# Exploring a minibinder, substitution by substitution

The target is a beta-lactamase hydrolase-like protein phosphatase-like domain-containing protein from Robiginitomaculum sp.

Target sequence, possibly a single domain: MLVPPPDPLRLIIVTPDFSVSQQIFPAQMDEIKQLGYQRILAVRPDDEEDADEQPPRFILEQTAIKAGLRFSHIPIESGAAFPESAVRSAAHLFGAHPEKTLAFCLSGIRSLRLWALGTALAGTLAPEQIVQQAKLAGFELTQFTPHFERLAKGTEPFYVADDYANLI

Starting binder sequence: SKSKIAVVIERIADDKKIELEKSKAEGGKPPRINLKITDSKGNKIEKPDLSLKEVEEELSKKFSKESVELVMSELR

Predicted complex (target, then binder):
């Protein structure tokens, strides 16, 4: 008999095509698919040393695929700068005609921030729209509007990527 | 009796927090929804055990058509 998940799936709507959540579990994949999601984006690095239960990513991936979901992994270390390669990968996912995506990490915060940076770089939403959608999801990003503006214009120097470590 | 909550969906609209607790459908029956709305002052309205149609009706009393459709699209 399987132990039930510790908490129900909690989805925070960011846009019609993007939501964030806390850690998800293999048993939740069918519900995520039934809600119309097409992709799981794992933003959490493997084997984080936090005190919570973290399912192996391979098991999450296999159960997602079995449920008919695509599975992507763009790991962001807690408290670290967001790597340029991660932001570019996110821009590919959040460009024109995005798939309906549920992204998760420990709390959802890194997932939301990665979405914001990737969306700004891709130019899919204007910087003020990114800040507004984050606010409607409960996340305050107003102070980072200049960063989103520079990413949208392609004028953000790569060496300032370390400034993204302070997106809190 | 003890229906297990399958998913909690949340969104902020018009300075109010909307939370929807959706149970898993059982025996071909549609899911049941517990609705909670919290305003900026912390006042709460809770409506348990609603159908999808009843949720839409309750949200339409307080929210714009666009906000209602965004939230309802996630429930369907």
């Amino acid at each position: 008999m399987l132990v039930p998940p510790p908490d129900p799936l909690r989805l925070i709507i960011v846009t019609p095509d993007f939501s964030v959540s806390q850690q998800i579990f293999p048993a939740q994949m069918d519900e995520i698919k039934q809600l119309g999601y097409q992709r799981i984006l794992a933003v959490r690095p493997d084997d984080e040393e936090d005190a919570d239960e973290q399912p192996p990513r391979f098991i999450l991936e296999q159960t997602a695929i079995k449920a008919g979901l695509r599975f992507s992994h763009i790991p962001i270390e807690s408290g670290a700068a967001f790597p340029e390669s991660a932001v570019r990968s996110a821009a590919h996912l959040f460009g024109a005609h995005p798939e309906k995506t549920l992204a998760f990490c420990l709390s959802g915060i890194r997932s939301l921030r990665l979405w914001a940076l990737g969306t700004a770089l891709a130019g899919t939403l204007a910087p003020e729209q990114i800040v507004q959608q984050a606010k409607l999801a409960g996340f305050e990003l107003t102070q980072f509007t200049p960063h989103f503006e520079r990413l949208a214009k392609g004028t953000e120097p790569f060496y300032v990527a370390d400034d993204y470590a302070n997106l809190i | 009796s003890k229906s297990k909550i399958a998913v909690v969906i949340e969104r902020i609209a018009d300075d109010k927090k909307i939370e929807l607790e959706k149970s898993k459908a059982e025996g071909g029956k549609p899911p049941r929804i517990n609705l909670k709305i919290t305003d900026s002052k912390g006042n709460k309205i809770e409506k348990p055990d609603l159908s999808l149609k009843e949720v839409e009706e309750e949200l339409s009393k307080k929210f714009s058509k666009e906000s209602v459709e965004l939230v309802m699209s996630e429930l369907r």

All structures and binding effects described here are predicted by computation, not measured in a laboratory.

## Variant 1

Q: What does Ile5Gly + Ile9Met + Arg11Gly do to the starting binder, our initial working design? Its Ile5 rests on target Pro8, and its Ile9 on target Ile13. Binder Arg11 hydrogen-bonds to the target's Gln133 and the backbone of Ile13 and Val14, while lying against Ile13 and Leu136.

A: It is predicted to diminish binding sharply and is set aside. No reliable bound structure emerges. Glycine removes the side chain and loosens the backbone, so lost contacts and added flexibility may both contribute.

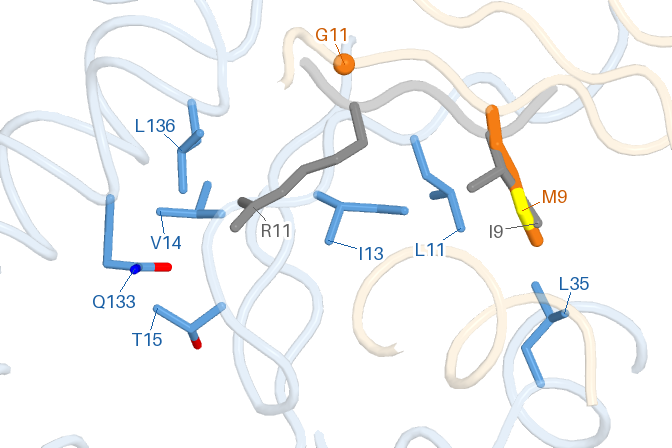
Binder Arg11Gly and Ile9Met near target Ile13, Val14, Gln133 and Leu136, with old side chains gray, new ones orange and target residues blue. Only one of the repeated predictions is pictured each time, with dashes for its possible hydrogen bonds; the description keeps to bonds found in a majority of the models.

## Variant 2

Q: How does Glu10Gln + Ala25Pro fare? Binder Glu10, in the first strand, forms a salt bridge with target Arg10, touches Ile12, and shares backbone hydrogen bonds with Leu11 and Ile13. Binder Ala25, in a loop, has no lasting target contact.

A: It scores below the working design, which stays. Gln10 keeps the backbone bonds but trades the salt bridge for a neutral hydrogen bond and loses target Ile12. Pro25 stays clear of the target. The weaker pairing may matter in this setting, though proline could also alter the loop.

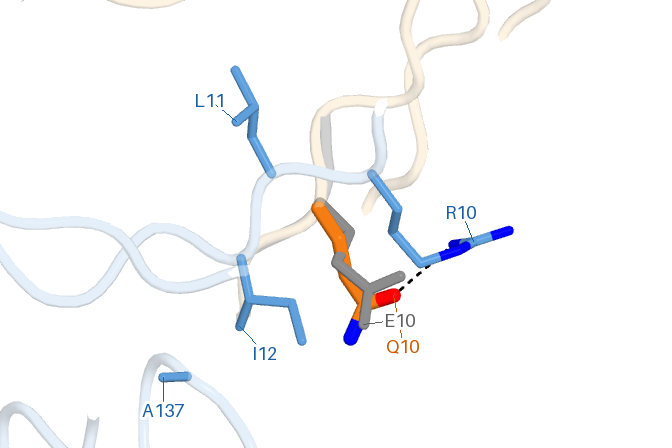
Binder Glu10Gln beside target Arg10, Leu11 and Ile12.

## Variant 3

Q: What follows from Lys4Arg + Val8Ala + Arg11His? Binder Lys4 has no persistent contact. Binder Val8 nestles against target Pro8 and Arg10 and bonds to the backbone of Leu9 and Leu11, while binder Arg11 reaches target Val14 and Gln133.

A: Predicted affinity decreases steeply, so the working design stands. The complex cannot be modelled with confidence. Alanine favors strands less than valine, and histidine is shorter than arginine; either could weaken the binder's pairing with the target strand.

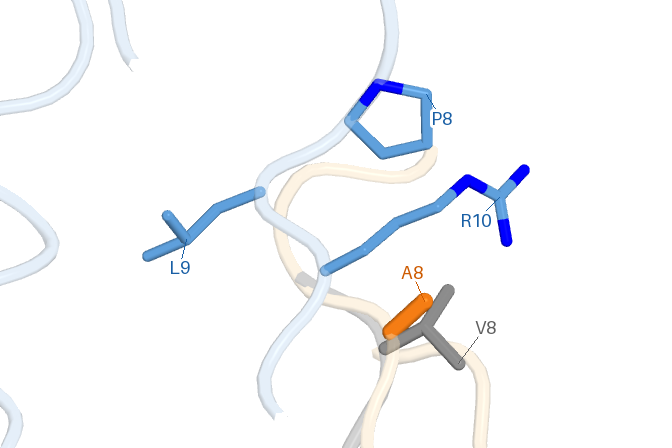
Binder Val8Ala among target Pro8, Leu9 and Arg10.

## Variant 4

Q: What about Ile9Val + Arg11His? These strand neighbors in the binder both touch target Ile13, and Arg11 also hydrogen-bonds to its backbone.

A: The pair is predicted to diminish binding and is dropped. Val9 still meets target Ile13. His11 touches target Leu136 and bonds to its backbone, but arginine's links to Ile13, Val14 and Gln133 disappear. Shorter reach is a plausible cause, although valine's share is unknown.

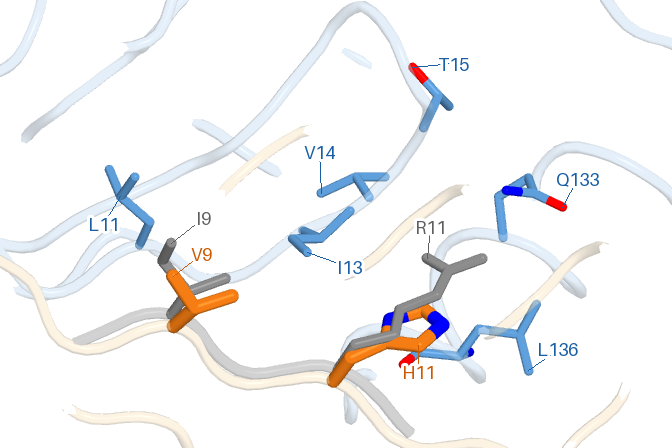
Binder Arg11His and Ile9Val near target Ile13, Val14, Gln133 and Leu136.

## Variant 5

Q: How does Val7Tyr + Glu74Asp compare? Binder Val7 sits against target Leu9 and Leu11. Binder Glu74, in the second helix, touches target Ile13 and Tyr37, hydrogen-bonds to Tyr37 and forms a salt bridge with Lys100.

A: This variant scores below the working design and is not kept. Tyr7 contacts target Leu9, Glu31 and Leu35 but not Leu11, and Asp74 retains only Ile13. Binder Arg11 also loses its bonds to the target backbone and its contact with Leu136, suggesting that the bulky ring may shift the strand.

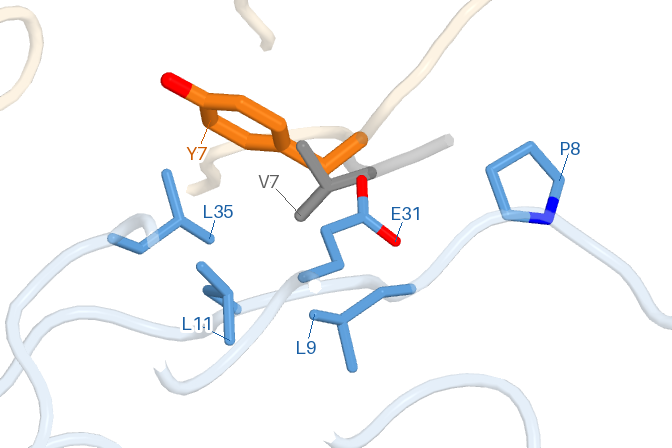
Binder Val7Tyr near target Leu9, Leu11, Glu31 and Leu35.

## Variant 6

Q: What is the effect of Lys4Asn + Arg11His? The binder's Lys4 lies in a loop without stable target contact, whereas its Arg11 links target Ile13, Val14, Gln133 and Leu136.

A: Predicted affinity decreases, leaving the working design unchanged. Asn4 makes no lasting contact either, and His11 merely leans on target Leu136. The missing arginine hydrogen bonds are the likeliest explanation.

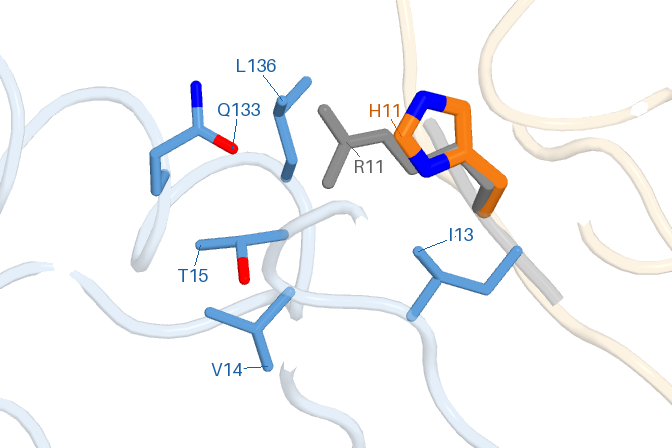
Binder Arg11His with target Ile13, Val14, Gln133 and Leu136.

## Variant 7

Q: What happens with Val7Tyr + Glu19Trp? Binder Val7 touches target Leu9 and Leu11, and binder Glu19, in the second strand, forms a salt bridge with target Arg10.

A: The variant scores far below the working design and is discarded. It gives no dependable binding geometry. Tryptophan cannot supply the negative charge, and the large rings may crowd the interface, but their effects cannot be separated.

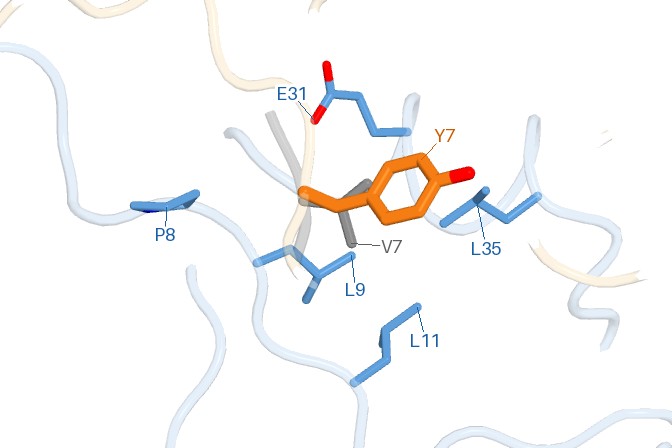
Binder Val7Tyr alongside target Leu9, Leu11, Glu31 and Leu35.

## Variant 8

Q: Where does Arg11Ala + Leu70Met lead? Binder Arg11 hydrogen-bonds to target Ile13, Val14 and Gln133. Binder Leu70, in the second helix, covers target Ile13 and Pro16.

A: It is predicted to diminish binding, and neither substitution is kept. Ala11 only grazes target Leu136, and Met70 holds Ile13 but loses Pro16. Binder Ile9 gains contact with target Leu11, apparently too little to compensate.

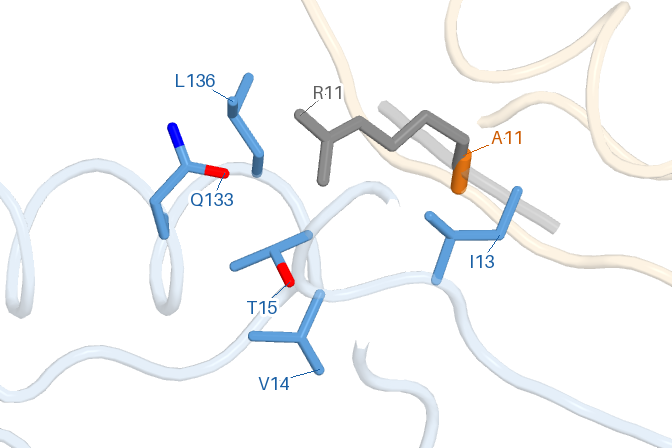
Binder Arg11Ala near target Ile13, Val14, Gln133 and Leu136.

## Variant 9

Q: What comes of Glu10Asp + Arg11Lys + Leu70Ala? Binder Glu10 pairs with target Arg10, binder Arg11 bonds to the target backbone and Gln133, and binder Leu70 touches target Ile13 and Pro16.

A: Predicted affinity decreases greatly, so the working design remains. The binder has no trustworthy placement. Although charges are preserved, aspartate is shorter, lysine lacks arginine's broad hydrogen-bonding head, and alanine offers little nonpolar surface. These losses may add up.

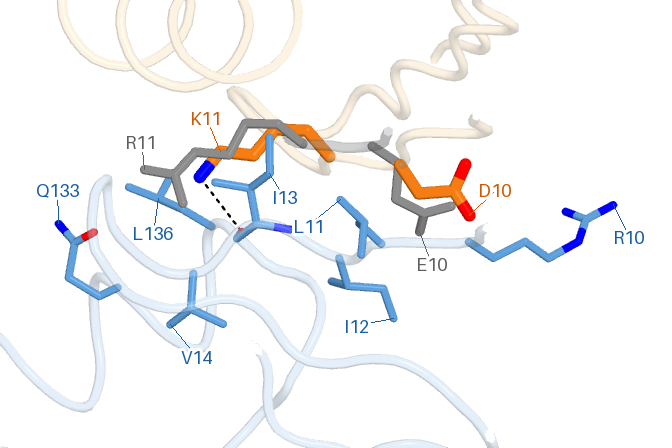
Binder Glu10Asp and Arg11Lys near target Arg10, Ile13, Val14 and Gln133.

## Variant 10

Q: How does the binder respond to Glu10Trp + Arg76Tyr? Its Glu10 sits by target Arg10 and Ile12, and its terminal Arg76 just brushes target Gln34.

A: This pair is predicted to diminish binding severely and is rejected. The modelled complex is too uncertain to read. A bulky ring in the middle of the paired strand seems the likelier problem, though tyrosine may contribute.

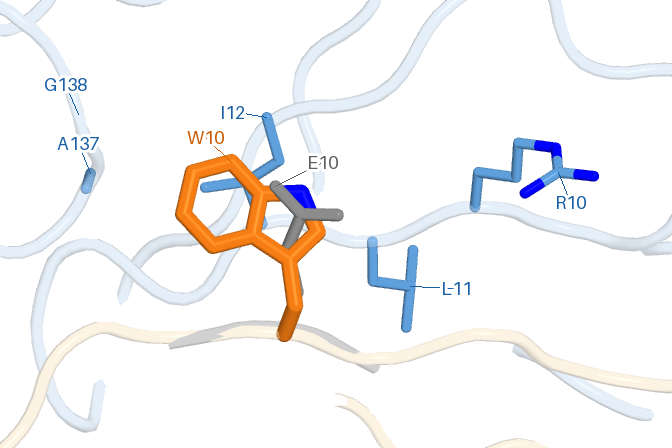
Binder Glu10Trp beside target Arg10, Ile12 and Ala137.

## Variant 11

Q: What does Glu10Gln + Ser73Glu change? Binder Glu10 engages target Arg10, Ile12 and the backbone of Leu11 and Ile13. Binder Ser73, in the second helix, has no regular target contact.

A: It scores below the working design, which is retained. Gln10 keeps only the backbone link to target Leu11, Glu73 finds no partner, and binder Val7 gains target Leu35. Looser strand pairing may be responsible, but neither substitution is tested alone.

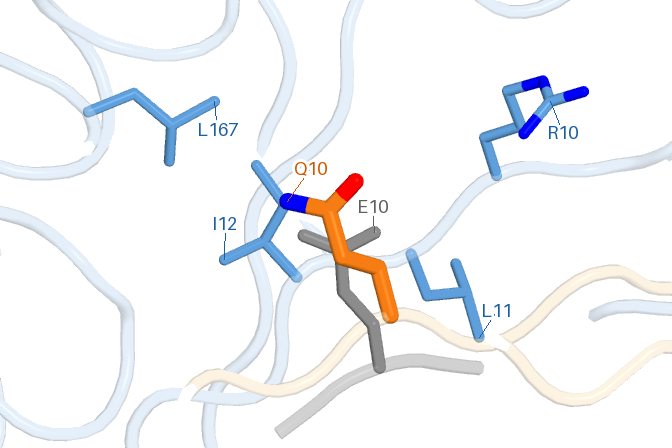
Binder Glu10Gln near target Arg10, Leu11 and Ile12.

## Variant 12

Q: What results from Val7Phe + Glu10Val + Arg11Val? In the binder's first strand, Val7 touches target Leu9 and Leu11, Glu10 pairs with target Arg10, and Arg11 bonds to target Ile13, Val14 and Gln133.

A: Predicted affinity decreases dramatically, and the variant is abandoned. No convincing complex appears. Valine suits strands but offers no side-chain hydrogen bonds, so lost polar contacts, perhaps with crowding from phenylalanine, could explain the result.

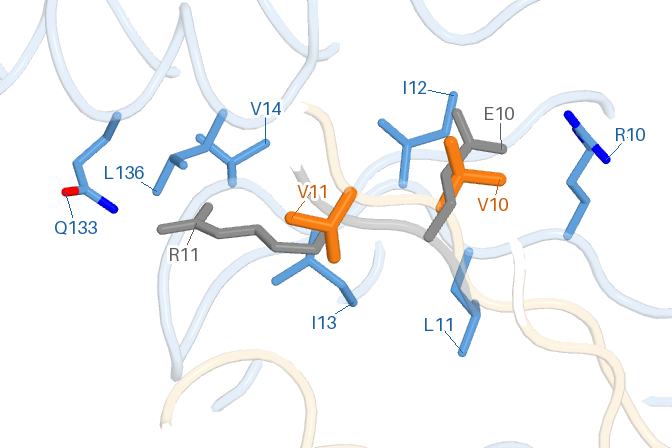
Binder Glu10Val and Arg11Val near target Arg10, Ile13, Gln133 and Leu136.

## Variant 13

Q: How does Ala6Gly + Glu74Pro fare? Binder Ala6, early in the first strand, lightly touches target Pro8, Leu9 and Glu31. Binder Glu74 contacts target Ile13 and has polar bonds with Tyr37 and Lys100.

A: It is predicted to boost binding greatly and becomes the working design. Gly6 forms a backbone hydrogen bond with target Leu9, and binder Val7 gains target Glu31 and Leu35. Pro74 gives up the polar bonds and rests against target Ile13 and Leu35. Binder Lys17 also comes near the like-charged target Arg10.

Removing alanine's methyl may let the strands approach more closely, while proline may suit the nonpolar patch near the helix end. Neither can take sole credit.

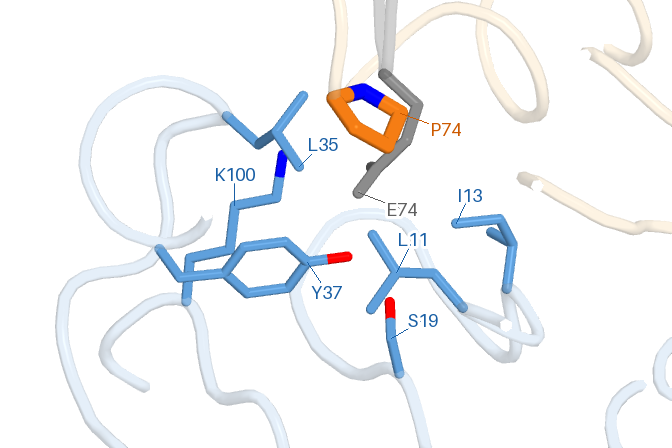
Binder Glu74Pro among target Ile13, Leu35, Tyr37 and Lys100.

## Variant 14

Q: What does Glu10Asp + Arg11Ala + Lys24Ile do to this working design? Binder Glu10 pairs with target Arg10, binder Arg11 bonds to target Ile13, Val14 and Gln133, and the binder's loop residue Lys24 skims target Glu31.

A: The variant scores far below it and is not adopted. Asp10 preserves the salt bridge and backbone bonds but loses target Ile12, and binder Lys17 no longer approaches target Arg10. Ala11 scarcely reaches target Leu136, and Ile24 has no lasting contact. Losing arginine's network is again the leading suspect.

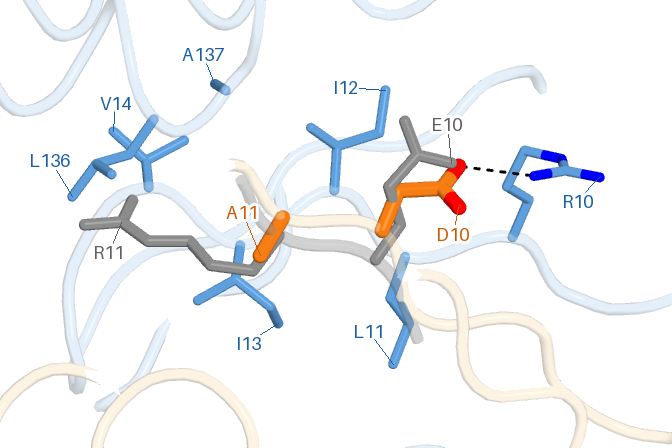
Binder Glu10Asp and Arg11Ala near target Arg10, Ile13, Val14 and Leu136.

## Variant 15

Q: What about Glu10Gln + Ala25Pro + Gly27Ala? Binder Glu10 has its salt bridge with target Arg10. In the binder's loop, Ala25 now grazes target Gln34, and Gly27 has no consistent contact.

A: Predicted affinity increases, making this the working design. Gln10 hydrogen-bonds to target Arg10 and keeps its backbone bonds, Pro25 settles against target Glu31, and Ala27 stays clear of the target. Binder Lys17 is no longer near target Arg10, and binder Pro74 loses target Ile13.

A stiffer loop and less charge repulsion may help. Glu10Gln + Ala25Pro scored below the starting design in variant 2, so the difference presumably involves Gly27Ala, the inherited Ala6Gly + Glu74Pro, or both.

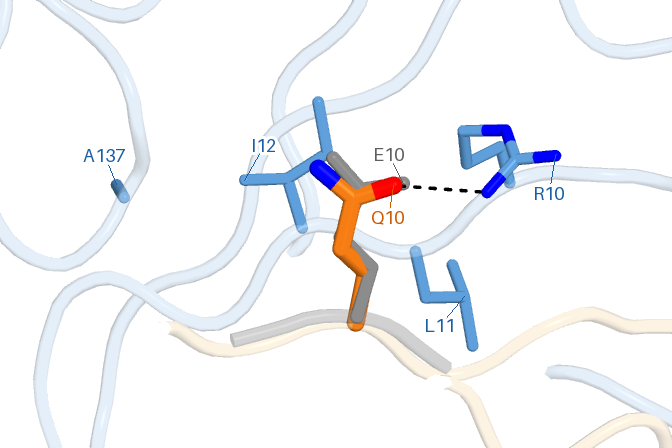
Binder Glu10Gln with target Arg10, Leu11 and Ile12.

## Variant 16

Q: What follows from Ile9Leu + Leu75Ser? Binder Ile9 lies against target Ile13, while binder Leu75, in the second helix, has only slight contact with target Leu35.

A: The pair is predicted to diminish binding substantially, so the working design stays. Leu9 meets target Leu11 and Leu35 instead of Ile13, and Ser75 still brushes Leu35. Binder Pro74 shifts from target Leu35 to Ile13, binder Val7 gains target Leu9, and binder Leu70 gains target Thr15. These contacts do not explain so large a drop. Leucine's different branching or serine's polarity may unsettle the binder's own packing.

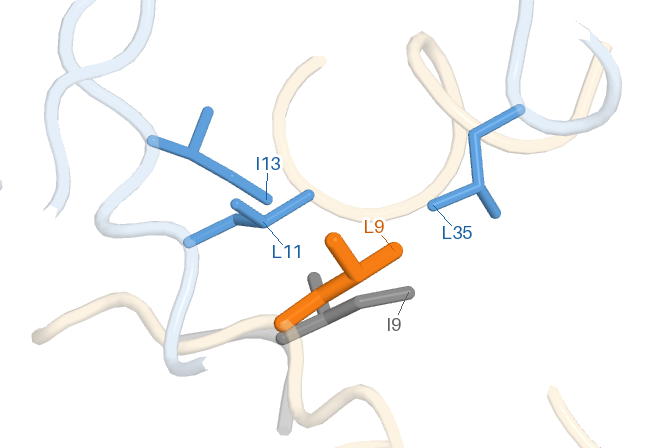
Binder Ile9Leu among target Leu11, Ile13 and Leu35.

## What does this target want from a binder?

Variant 15 is the best design overall and scores far above the start. It carries Ala6Gly + Glu10Gln + Ala25Pro + Gly27Ala + Glu74Pro.

Final binder sequence: SKSKIGVVIQRIADDKKIELEKSKPEAGKPPRINLKITDSKGNKIEKPDLSLKEVEEELSKKFSKESVELVMSPLR

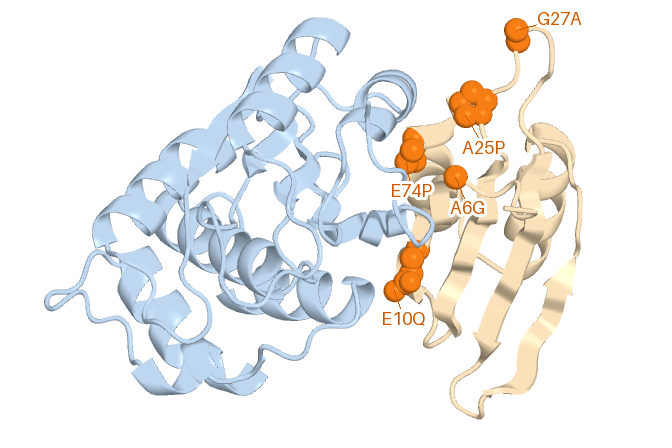
The whole final complex, with the target pale blue, the binder pale orange and side chains that differ from the start as orange spheres.

The predictions favor a binder strand paired with the target's Leu9 to Ile13 stretch, with backbone hydrogen bonds from binder positions 6, 8 and 10, and another from binder Ile12 to target Leu136. Glycine fits at position 6, and branched nonpolar side chains fit at 5, 7, 8, 9 and 12. Binder Arg11 appears central, reaching the target backbone and Gln133; every variant replacing it scores below its working design, though always alongside other substitutions.

Target Arg10 is met by binder Glu19 and, depending on context, glutamate or glutamine at position 10. In the final model, binder Lys22 forms a salt bridge with target Glu31, which binder Pro25 also touches. Nonpolar cover comes from binder Leu70 on target Ile13 and Pro16, and binder Pro74 on target Leu35.

Although no substitution is tested alone, the predictions argue against replacing binder Arg11, placing aromatic rings at binder positions 7, 10 or 19, and disturbing Ile9 and Leu75 together.